An arginine on a surface loop, clasped between two antibody glutamates, marks the modelled binding site on this carrier domain-containing protein from Thalassobaculum. The binder is an antibody Fv. All structures and effects below come from computation and remain unverified by experiment.

Target: MSAERFETVCAVVAETLDVDRAEIDADTCSATLPLWDSLAHLMIINAVEKRFDIVLPRRDAYTVRNVGELAGLVDRQLATGA

Starting Fv: VH: EVQLQESGAELMKPGASVKISCKATGYTFTRSNIEWIKQRPGHSLEWIGEIVPMFNFAYYNEKVKGKVTFTADASSNTAYMQLSSLTSEDSAVYYCARAESGLDYWGQGTTLTVSS VL: DIELTQSPATLSVTPGDSVSLSCRASQSVSYFLHWYQQKSHESPRLLIKYASSLVSGIPSRFSGSGSGTDFTLSINSVETEDFGVYFCQQVWYGPYTFGGGTKLDIK

Structure prediction before any mutation:
């Protein structure tokens, strides 16, 4: 639950998709952003893992539904030390 | 407009199998997850699991392991839930719902009755 | 599994009353909690996402608050169409469990 961490996740997503940061919020997802296809999804997961030096469980990486949930996954993974 | 249309009510014998369908219209089927929810009469909602059509990936509640199988057919924009080895405990209404920020669109529910 | 405890189980009110419904999680779920309304013989309807964000098309008399383990759904000046059952759902950690529900009845 970190505003700073949420902002970092949004910035990573925006950079990965090459879109304006202003286009990214907690609700941003594949359904609302056409650039977010299956390849982009995997690139986003990889970019987030690199930025935070973590490994997201494969199940969570495949099922995450939006940027807000992605930020929550990062928080949870950092709390467990993985 | 987003719509999820489930298959009709089912009356089944114990030990049988049933396959419930959920046809999605009004959005790009592979861009959102579908979650399956069980509601027994007088009970709360129970999360069964989800299918991720983008990756053809299914995630199940541990409580239904071995009972439930999810599939998705992108060519028909339809998600399926199969329940096997039916018992009276499987009698419930089963919903499919689109998972975005919350379960924003729900099917009408499929009533399953397993009578012994 | 994360348990969600809703209280009270039933709440009887007169139209025009304001009410608060409680949802308590067995461990922190941050903001990752949604609220649904289910009227008799209907599918649930999403009201509030991420603890406090009102879904488009839902009347402004509905609001949500809380984070971590304690969450509240508030209805300011209950209307007759608001009677039904209210469920909370956490989406922090799978399985994405629901609370037991609070039935809002007319008195």
């Amino acid at each position: 639950m970190s505003a700073e961490r949420f902002e970092t996740v949004c910035a990573v997503v925006a950079e990965t998709l090459d879109v304006d940061r202003a286009e990214i919020d907690a609700d941003t997802c594949s359904a609302t952003l056409p650039l977010w296809d299956s390849l982009a999804h995997l690139m986003i997961i990889n970019a987030v893992e690199k930025r935070f030096d973590i490994v997201l469980p494969r199940r969570d990486a495949y099922t995450v539904r939006n940027v807000g949930e992605l930020a929550g996954l990062v928080d949870r993974q950092l709390a467990t030390g993985a | 407009e987003v719509q999820l249309q489930e298959s009709g009510a089912e009356l089944m014998k114990p030990g049988a199998s049933v396959k419930i369908s959920c046809k999605a219209t009004g959005y790009t089927f592979t861009r959102s997850n579908i979650e399956w929810i069980k509601q027994r009469p007088g009970h709360s909602l129970e999360w069964i699991g989800e299918i991720v059509p983008m990756f053809n990936f299914a995630y199940y509640n541990e409580k239904v392991k071995g009972k439930v199988t999810f599939t998705a057919d992108a060519s028909s924009n339809t998600a399926y839930m199969q329940l096997s080895s039916l018992t009276s405990e499987d009698s419930a209404v089963y919903y499919c719902a689109r998972a975005e920020s919350g379960l924003d669109y729900w099917g009408q529910g499929t009533t399953l009755t397993v009578s012994s | 599994d994360i348990e969600l405890t809703q209280s009270p189980a039933t709440l009887s009110v007169t139209p025009g009353d304001s009410v608060s419904l409680s949802c308590r999680a067995s461990q922190s779920v941050s903001y990752f909690l949604h609220w649904y309304q289910q009227k008799s013989h209907e599918s649930p309807r999403l009201l509030i996402k991420y603890a406090s964000s009102l879904v488009s098309g839902i009347p402004s008399r509905f609001s949500g608050s809380g984070s971590g383990t304690d969450f509240t759904l508030s209805i300011n000046s209950v209307e007759t169409e608001d009677f039904g059952v209210y469920f909370c759902q956490q989406v922090w950690y799978g399985p994405y469990t629901f609370g037991g529900g609070t039935k809002l009845d007319i008195k």

Numbering is sequential along each chain, and that arginine is target Arg65, paired with heavy-chain Glu35 and Glu50. Each mutant is built on and compared with the incumbent, the best design so far.

With heavy-chain F57Y and light-chain Y31H/F32D introduced, predicted affinity falls. Heavy-chain Tyr57 keeps the phenylalanine's packing against target Arg59, Tyr62 and Thr63. Light-chain position 31, however, releases target Met1, and position 32 releases target Gly68, Glu69 and Gly72. These losses probably matter more, since aspartate cannot cover a flat, glycine-rich helix face and may be repelled by target Glu69.

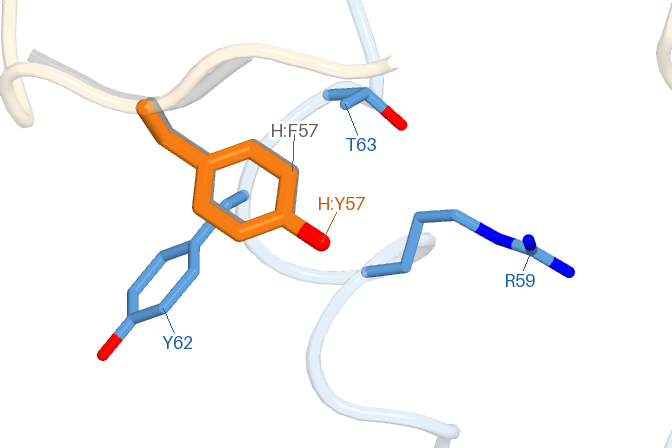
Heavy-chain F57Y beside target Arg59, Tyr62 and Thr63, with the old side chain gray, the new one orange and target residues blue. In every panel, a dashed line is a polar contact in that particular model; the text goes by what most predictions agree on, which may be fewer bonds.

Next to the incumbent, the mutant with heavy-chain R31Y and light-chain V91I is predicted to bind far worse. No reliable pose emerges. Heavy-chain Arg31 in CDR-H1 hydrogen-bonds to the backbone of target Ser30, Pro34 and Trp36, a network tyrosine is unlikely to reproduce. Light-chain Val91 only grazes target Arg65 and Glu69, so the arginine is the likelier cause, though neither substitution is tested alone.

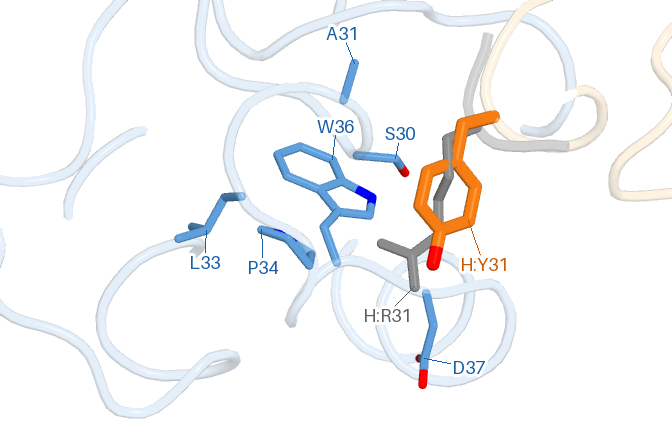
Heavy-chain R31Y near target Ser30, Ala31, Pro34, Trp36 and Asp37.

Heavy-chain A99E with light-chain W92Q renders the binder far less potent in predicted binding. Its placement on the target becomes uncertain. Heavy-chain Ala99 lies at the edge of target Arg65, where another glutamate may crowd the existing salt bridges. Light-chain Trp92 rests on target Gly72 and Arg76, and glutamine offers no comparable flat surface. Either change could be responsible.

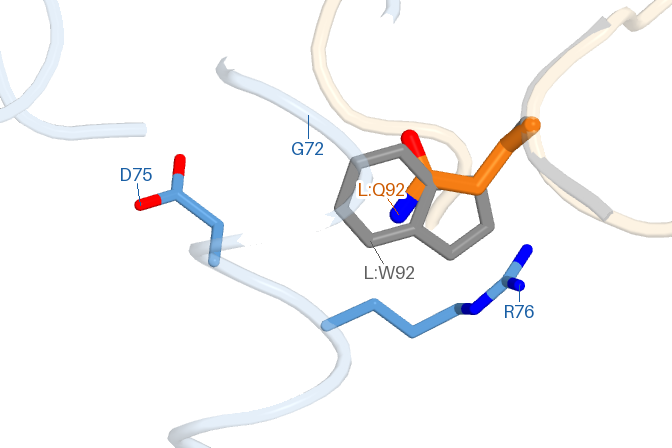
Light-chain W92Q, laid onto the earlier design's pose, with target Gly72, Asp75 and Arg76.

For heavy-chain F55L, predicted binding is about unchanged, and the incumbent stays. In CDR-H2, leucine keeps the phenylalanine's contacts with target Ser38, His41 and Tyr62 but falls short of target Leu42. Neighboring heavy-chain Met54 now reaches target Ser30. Position 55 apparently does not require an aromatic ring.

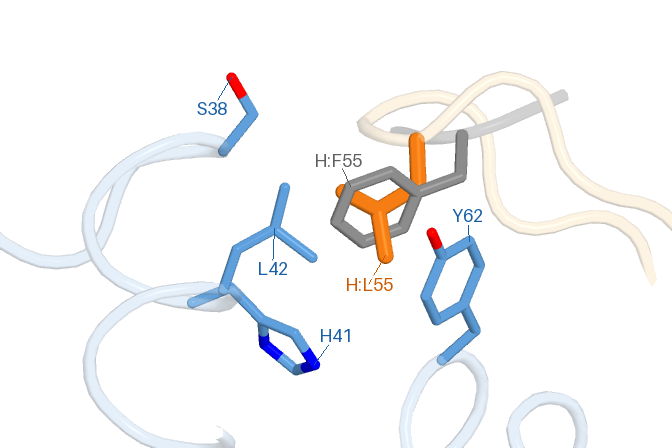
Heavy-chain F55L among target Ser38, His41, Leu42 and Tyr62.

Grafting heavy-chain F55M and light-chain F32Y/Y96V onto the incumbent loosens its modelled grip. Heavy-chain Met55 retains all the phenylalanine's partners. Light-chain Tyr32 hydrogen-bonds to the backbone of target Gly68 but no longer packs against it or target Glu69, while light-chain Val96 gives up marginal contact with target Thr63 and Arg65. The altered seating at position 32 is a plausible, unproven cause.

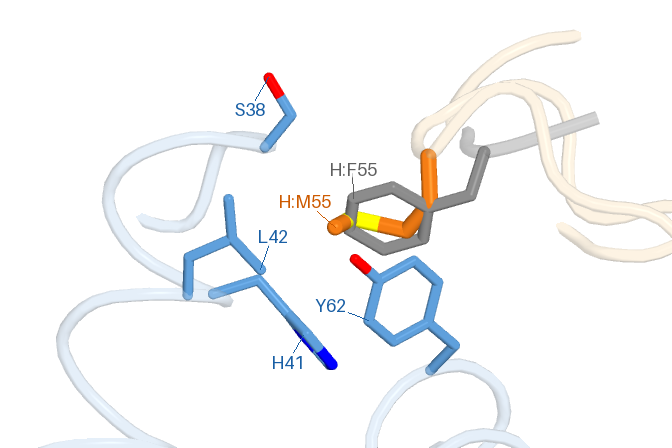
Heavy-chain F55M among target Ser38, His41, Leu42 and Tyr62.

With heavy-chain F57H/Y59L and light-chain K49H introduced, predicted affinity drops sharply. The complex cannot be modelled with confidence. In the incumbent, both heavy-chain rings lie against target Arg59, and light-chain Lys49, a framework residue, forms a salt bridge with target Asp27. Smaller side chains and a mostly neutral histidine at position 49 probably weaken both patches.

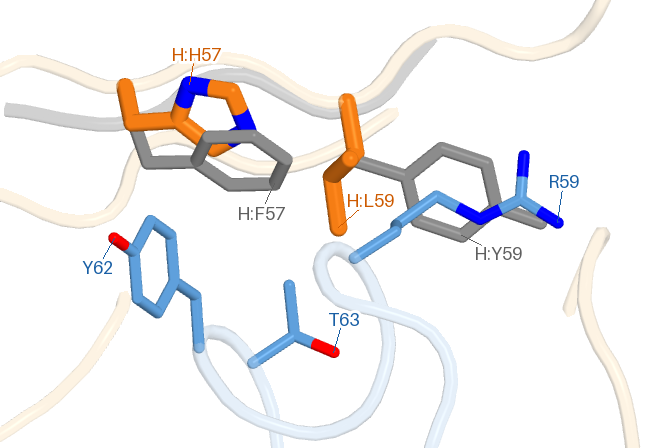
Heavy-chain F57H/Y59L, laid onto the earlier design's pose, with target Arg59, Tyr62 and Thr63.

Compared with the incumbent, the heavy-chain S101R mutant is expected to bind worse. The CDR-H3 serine hydrogen-bonds to target Asp27 and Asn66. Arginine packs against target Asp27 and bonds to its backbone, but forms no salt bridge and loses target Asn66. A short polar side chain seems to fit here better than a long, oppositely charged one.

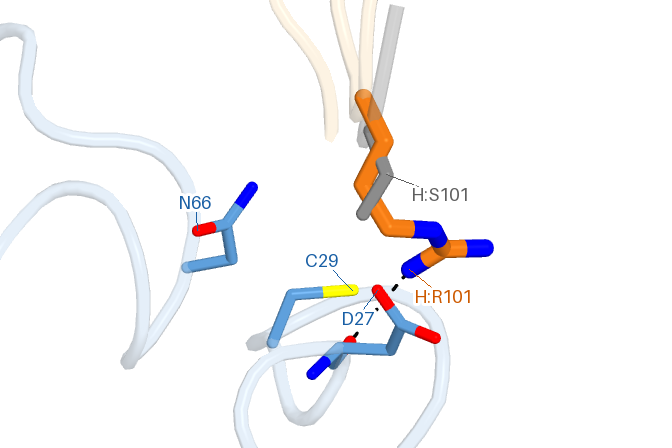
Heavy-chain S101R near target Asp27, Cys29 and Asn66.

Heavy-chain N33F/Y59F with light-chain W92F makes predicted binding far weaker. No dependable pose remains to inspect. Heavy-chain Asn33 donates a hydrogen bond to the backbone of target Thr63, which phenylalanine cannot do. The other substitutions keep aromatic rings where the incumbent meets target Arg59 and Arg76, so position 33 is the leading suspect.

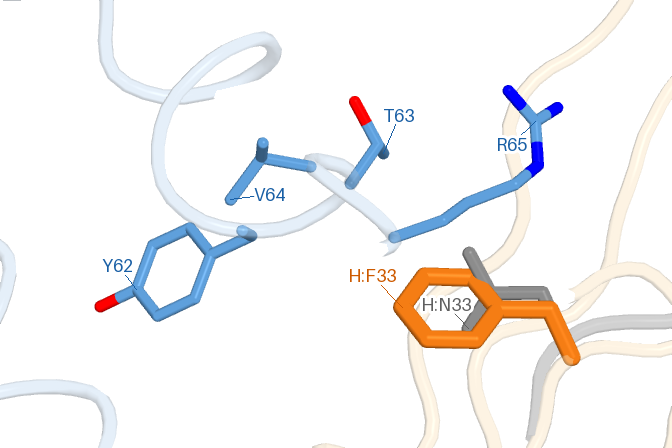
Heavy-chain N33F beside target Tyr62, Thr63, Val64 and Arg65.

For heavy-chain F55S/Y59E/S101R, the prediction is greatly weakened binding. The model again settles on no clear arrangement. Serine removes the hydrophobic bulk facing target His41 and Tyr62, and glutamate replaces a ring that lies against target Arg59. Both probably add to the cost of S101R, which is milder alone.

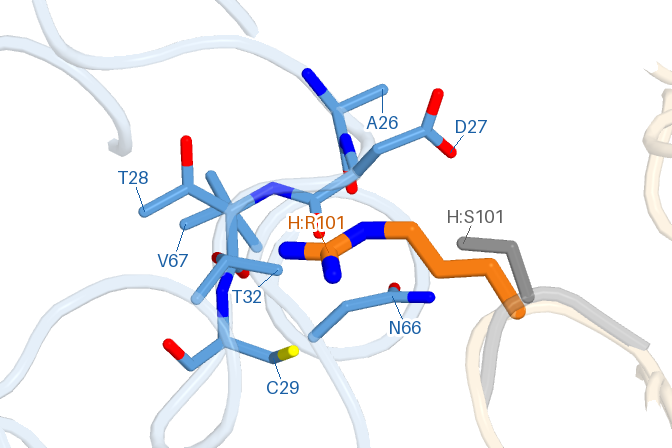
Heavy-chain S101R, laid onto the earlier design's pose, with target Asp27, Cys29 and Asn66.

Adding heavy-chain A58T and light-chain Y96A to the incumbent improves its predicted grip, and both are carried forward. Neither new residue contacts the target steadily, although the old light-chain tyrosine brushed target Thr63 and Arg65. Elsewhere, heavy-chain Glu50 gains a salt bridge to target Arg59 and light-chain Tyr50 engages target Glu69, while contacts with target Asp27, His41 and Gly68 are lost. The interface may resettle slightly, but the contacts do not clearly explain the gain.

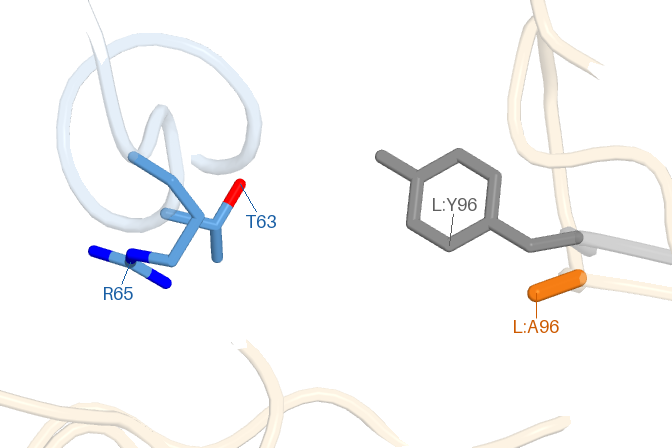
Light-chain Y96A near target Thr63 and Arg65.

With heavy-chain F55L and light-chain S53T/W92Y introduced, predicted affinity rises, and this mutant becomes the incumbent. Light-chain Tyr92 preserves the packing and backbone hydrogen bond at target Arg76 and covers target Gly72, which the tryptophan had ceased to reach. Heavy-chain Leu55 sits as in its earlier test, light-chain Thr53 makes no steady contact, and the new salt bridge to target Arg59 disappears. Because F55L was neutral earlier, W92Y is a reasonable candidate, but its contribution is not isolated.

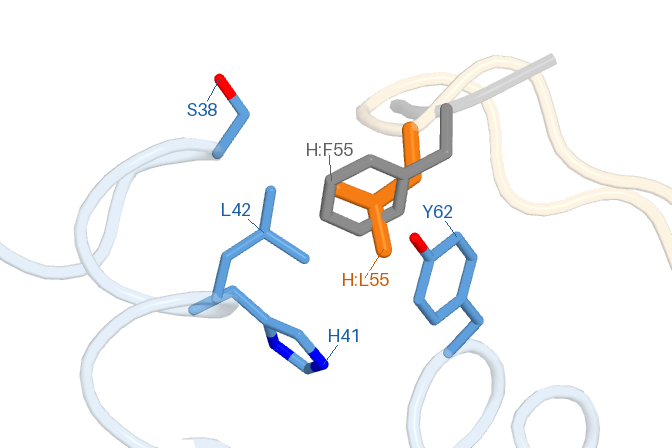
Heavy-chain F55L with target Ser38, His41, Leu42 and Tyr62.

Next to the incumbent, the heavy-chain E100Q mutant is predicted to bind better, and the substitution is kept. The CDR-H3 glutamate only skirts target Cys29, Ala31, Arg65, Asn66 and Glu69. Glutamine packs against target Cys29, and its backbone hydrogen-bonds to target Asn66. Removing a negative charge near target Glu69 while preserving shape and polarity probably lets the loop sit closer.

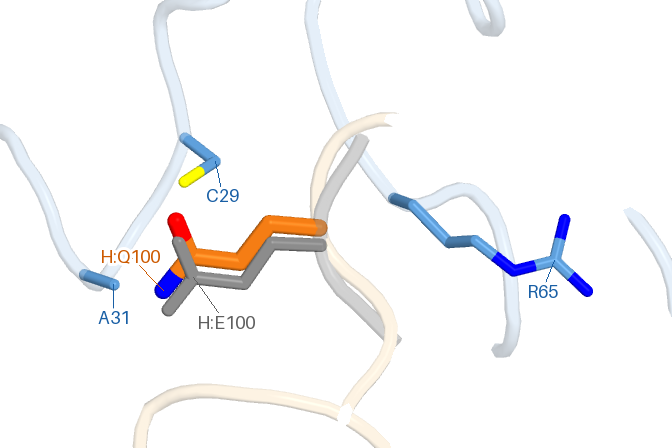
Heavy-chain E100Q near target Cys29, Ala31 and Arg65.

Heavy-chain N33F with light-chain S30T leaves the binder far less potent in modelled binding. Heavy-chain Phe33 packs against target Thr63, Val64 and Arg65 but forfeits the backbone hydrogen bond, and heavy-chain Val52 loses target Thr63. Light-chain position 30 stays peripheral, shifting from target Met1 to Asp75. Both N33F mutants fare badly, suggesting that added bulk cannot replace this polar contact.

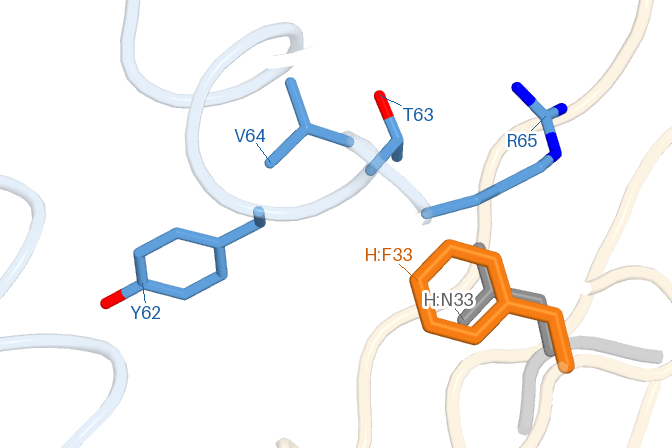
Heavy-chain N33F against target Tyr62, Thr63, Val64 and Arg65.

For heavy-chain F57T, computed binding is much weaker. Threonine still touches target Tyr62 but loses target Arg59 and Thr63, and nearby heavy-chain Leu55 slips from target His41. This lone substitution indicates that a broad ring is needed to span this part of the helix.

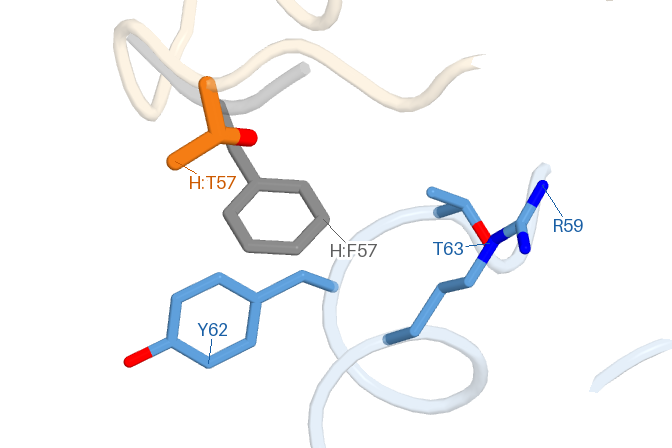
Heavy-chain F57T beside target Arg59, Tyr62 and Thr63.

Grafting heavy-chain F57L/Y59Q onto the incumbent greatly loosens its predicted grip. Heavy-chain Leu57, like threonine, reaches only target Tyr62. Heavy-chain Gln59 trades packing on target Arg59 for a hydrogen bond to target Thr63. New hydrogen bonds also appear from the heavy-chain Thr58 backbone to target Arg59 and from light-chain Tyr92 to target Asp75, but they apparently cannot offset the missing rings.

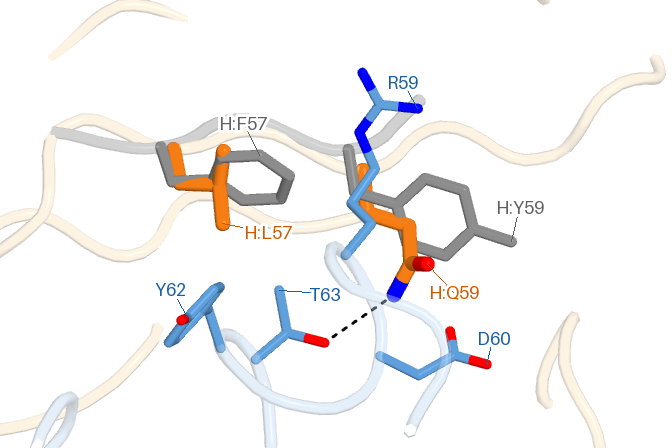
Heavy-chain F57L/Y59Q near target Arg59, Asp60, Tyr62 and Thr63.

With heavy-chain Q100L and light-chain F32Y/Y50S introduced, predicted affinity falls steeply. No trustworthy pose is found. Leucine removes a polar side chain beside target Cys29, and light-chain Tyr32 may again sit differently on the helix. Serine is probably too short to reproduce the hydrogen bonds from light-chain Tyr50 to target Asn66 and Glu69. The individual effects cannot be separated.

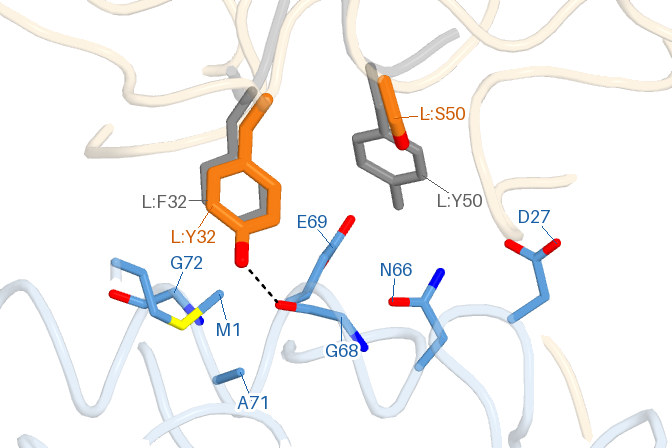
Light-chain F32Y/Y50S near target Asn66, Gly68, Glu69 and Gly72.

The best design overall carries heavy-chain F55L/A58T/E100Q and light-chain S53T/W92Y/Y96A. It is predicted to bind far better than the starting Fv, with a confidently modelled interface.

Final Fv: VH: EVQLQESGAELMKPGASVKISCKATGYTFTRSNIEWIKQRPGHSLEWIGEIVPMLNFTYYNEKVKGKVTFTADASSNTAYMQLSSLTSEDSAVYYCARAQSGLDYWGQGTTLTVSS VL: DIELTQSPATLSVTPGDSVSLSCRASQSVSYFLHWYQQKSHESPRLLIKYASTLVSGIPSRFSGSGSGTDFTLSINSVETEDFGVYFCQQVYYGPATFGGGTKLDIK

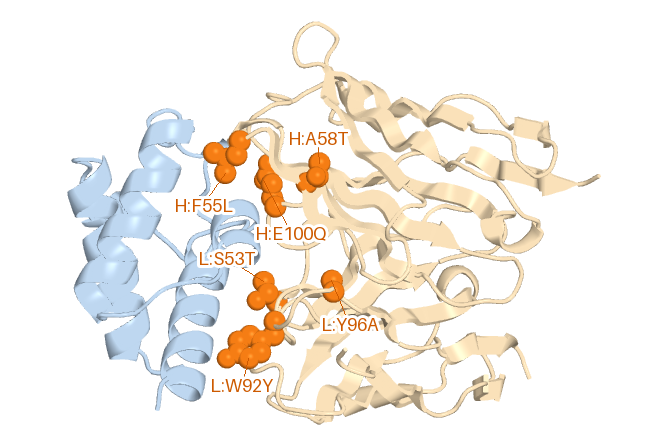
The final complex, with the target pale blue, the binder pale orange and side chains that differ from the start as orange spheres.

The predictions favor a polar core flanked by aromatic packing. Heavy-chain Glu35 and Glu50, never varied here, pair with target Arg65, while heavy-chain Arg31 and Asn33 bond to the target backbone. Target Asp27, Cys29 and Asn66 are best met by neutral, polar heavy-chain Gln100 and Ser101, with light-chain Lys49 supplying positive charge. Target Arg59, Tyr62 and Thr63 favor rings at heavy-chain positions 57 and 59, whereas position 55 accepts leucine or phenylalanine. Light-chain Phe32, Tyr50 and Tyr92 cover the target helix from Gly68 to Arg76.

The predictions most directly disfavor a small side chain at heavy-chain position 57, arginine at 101 and glutamate at 100. Evidence from combined substitutions also argues against aromatic bulk at heavy-chain positions 31 and 33, and against stripping the rings from light-chain positions 32, 50 and 92.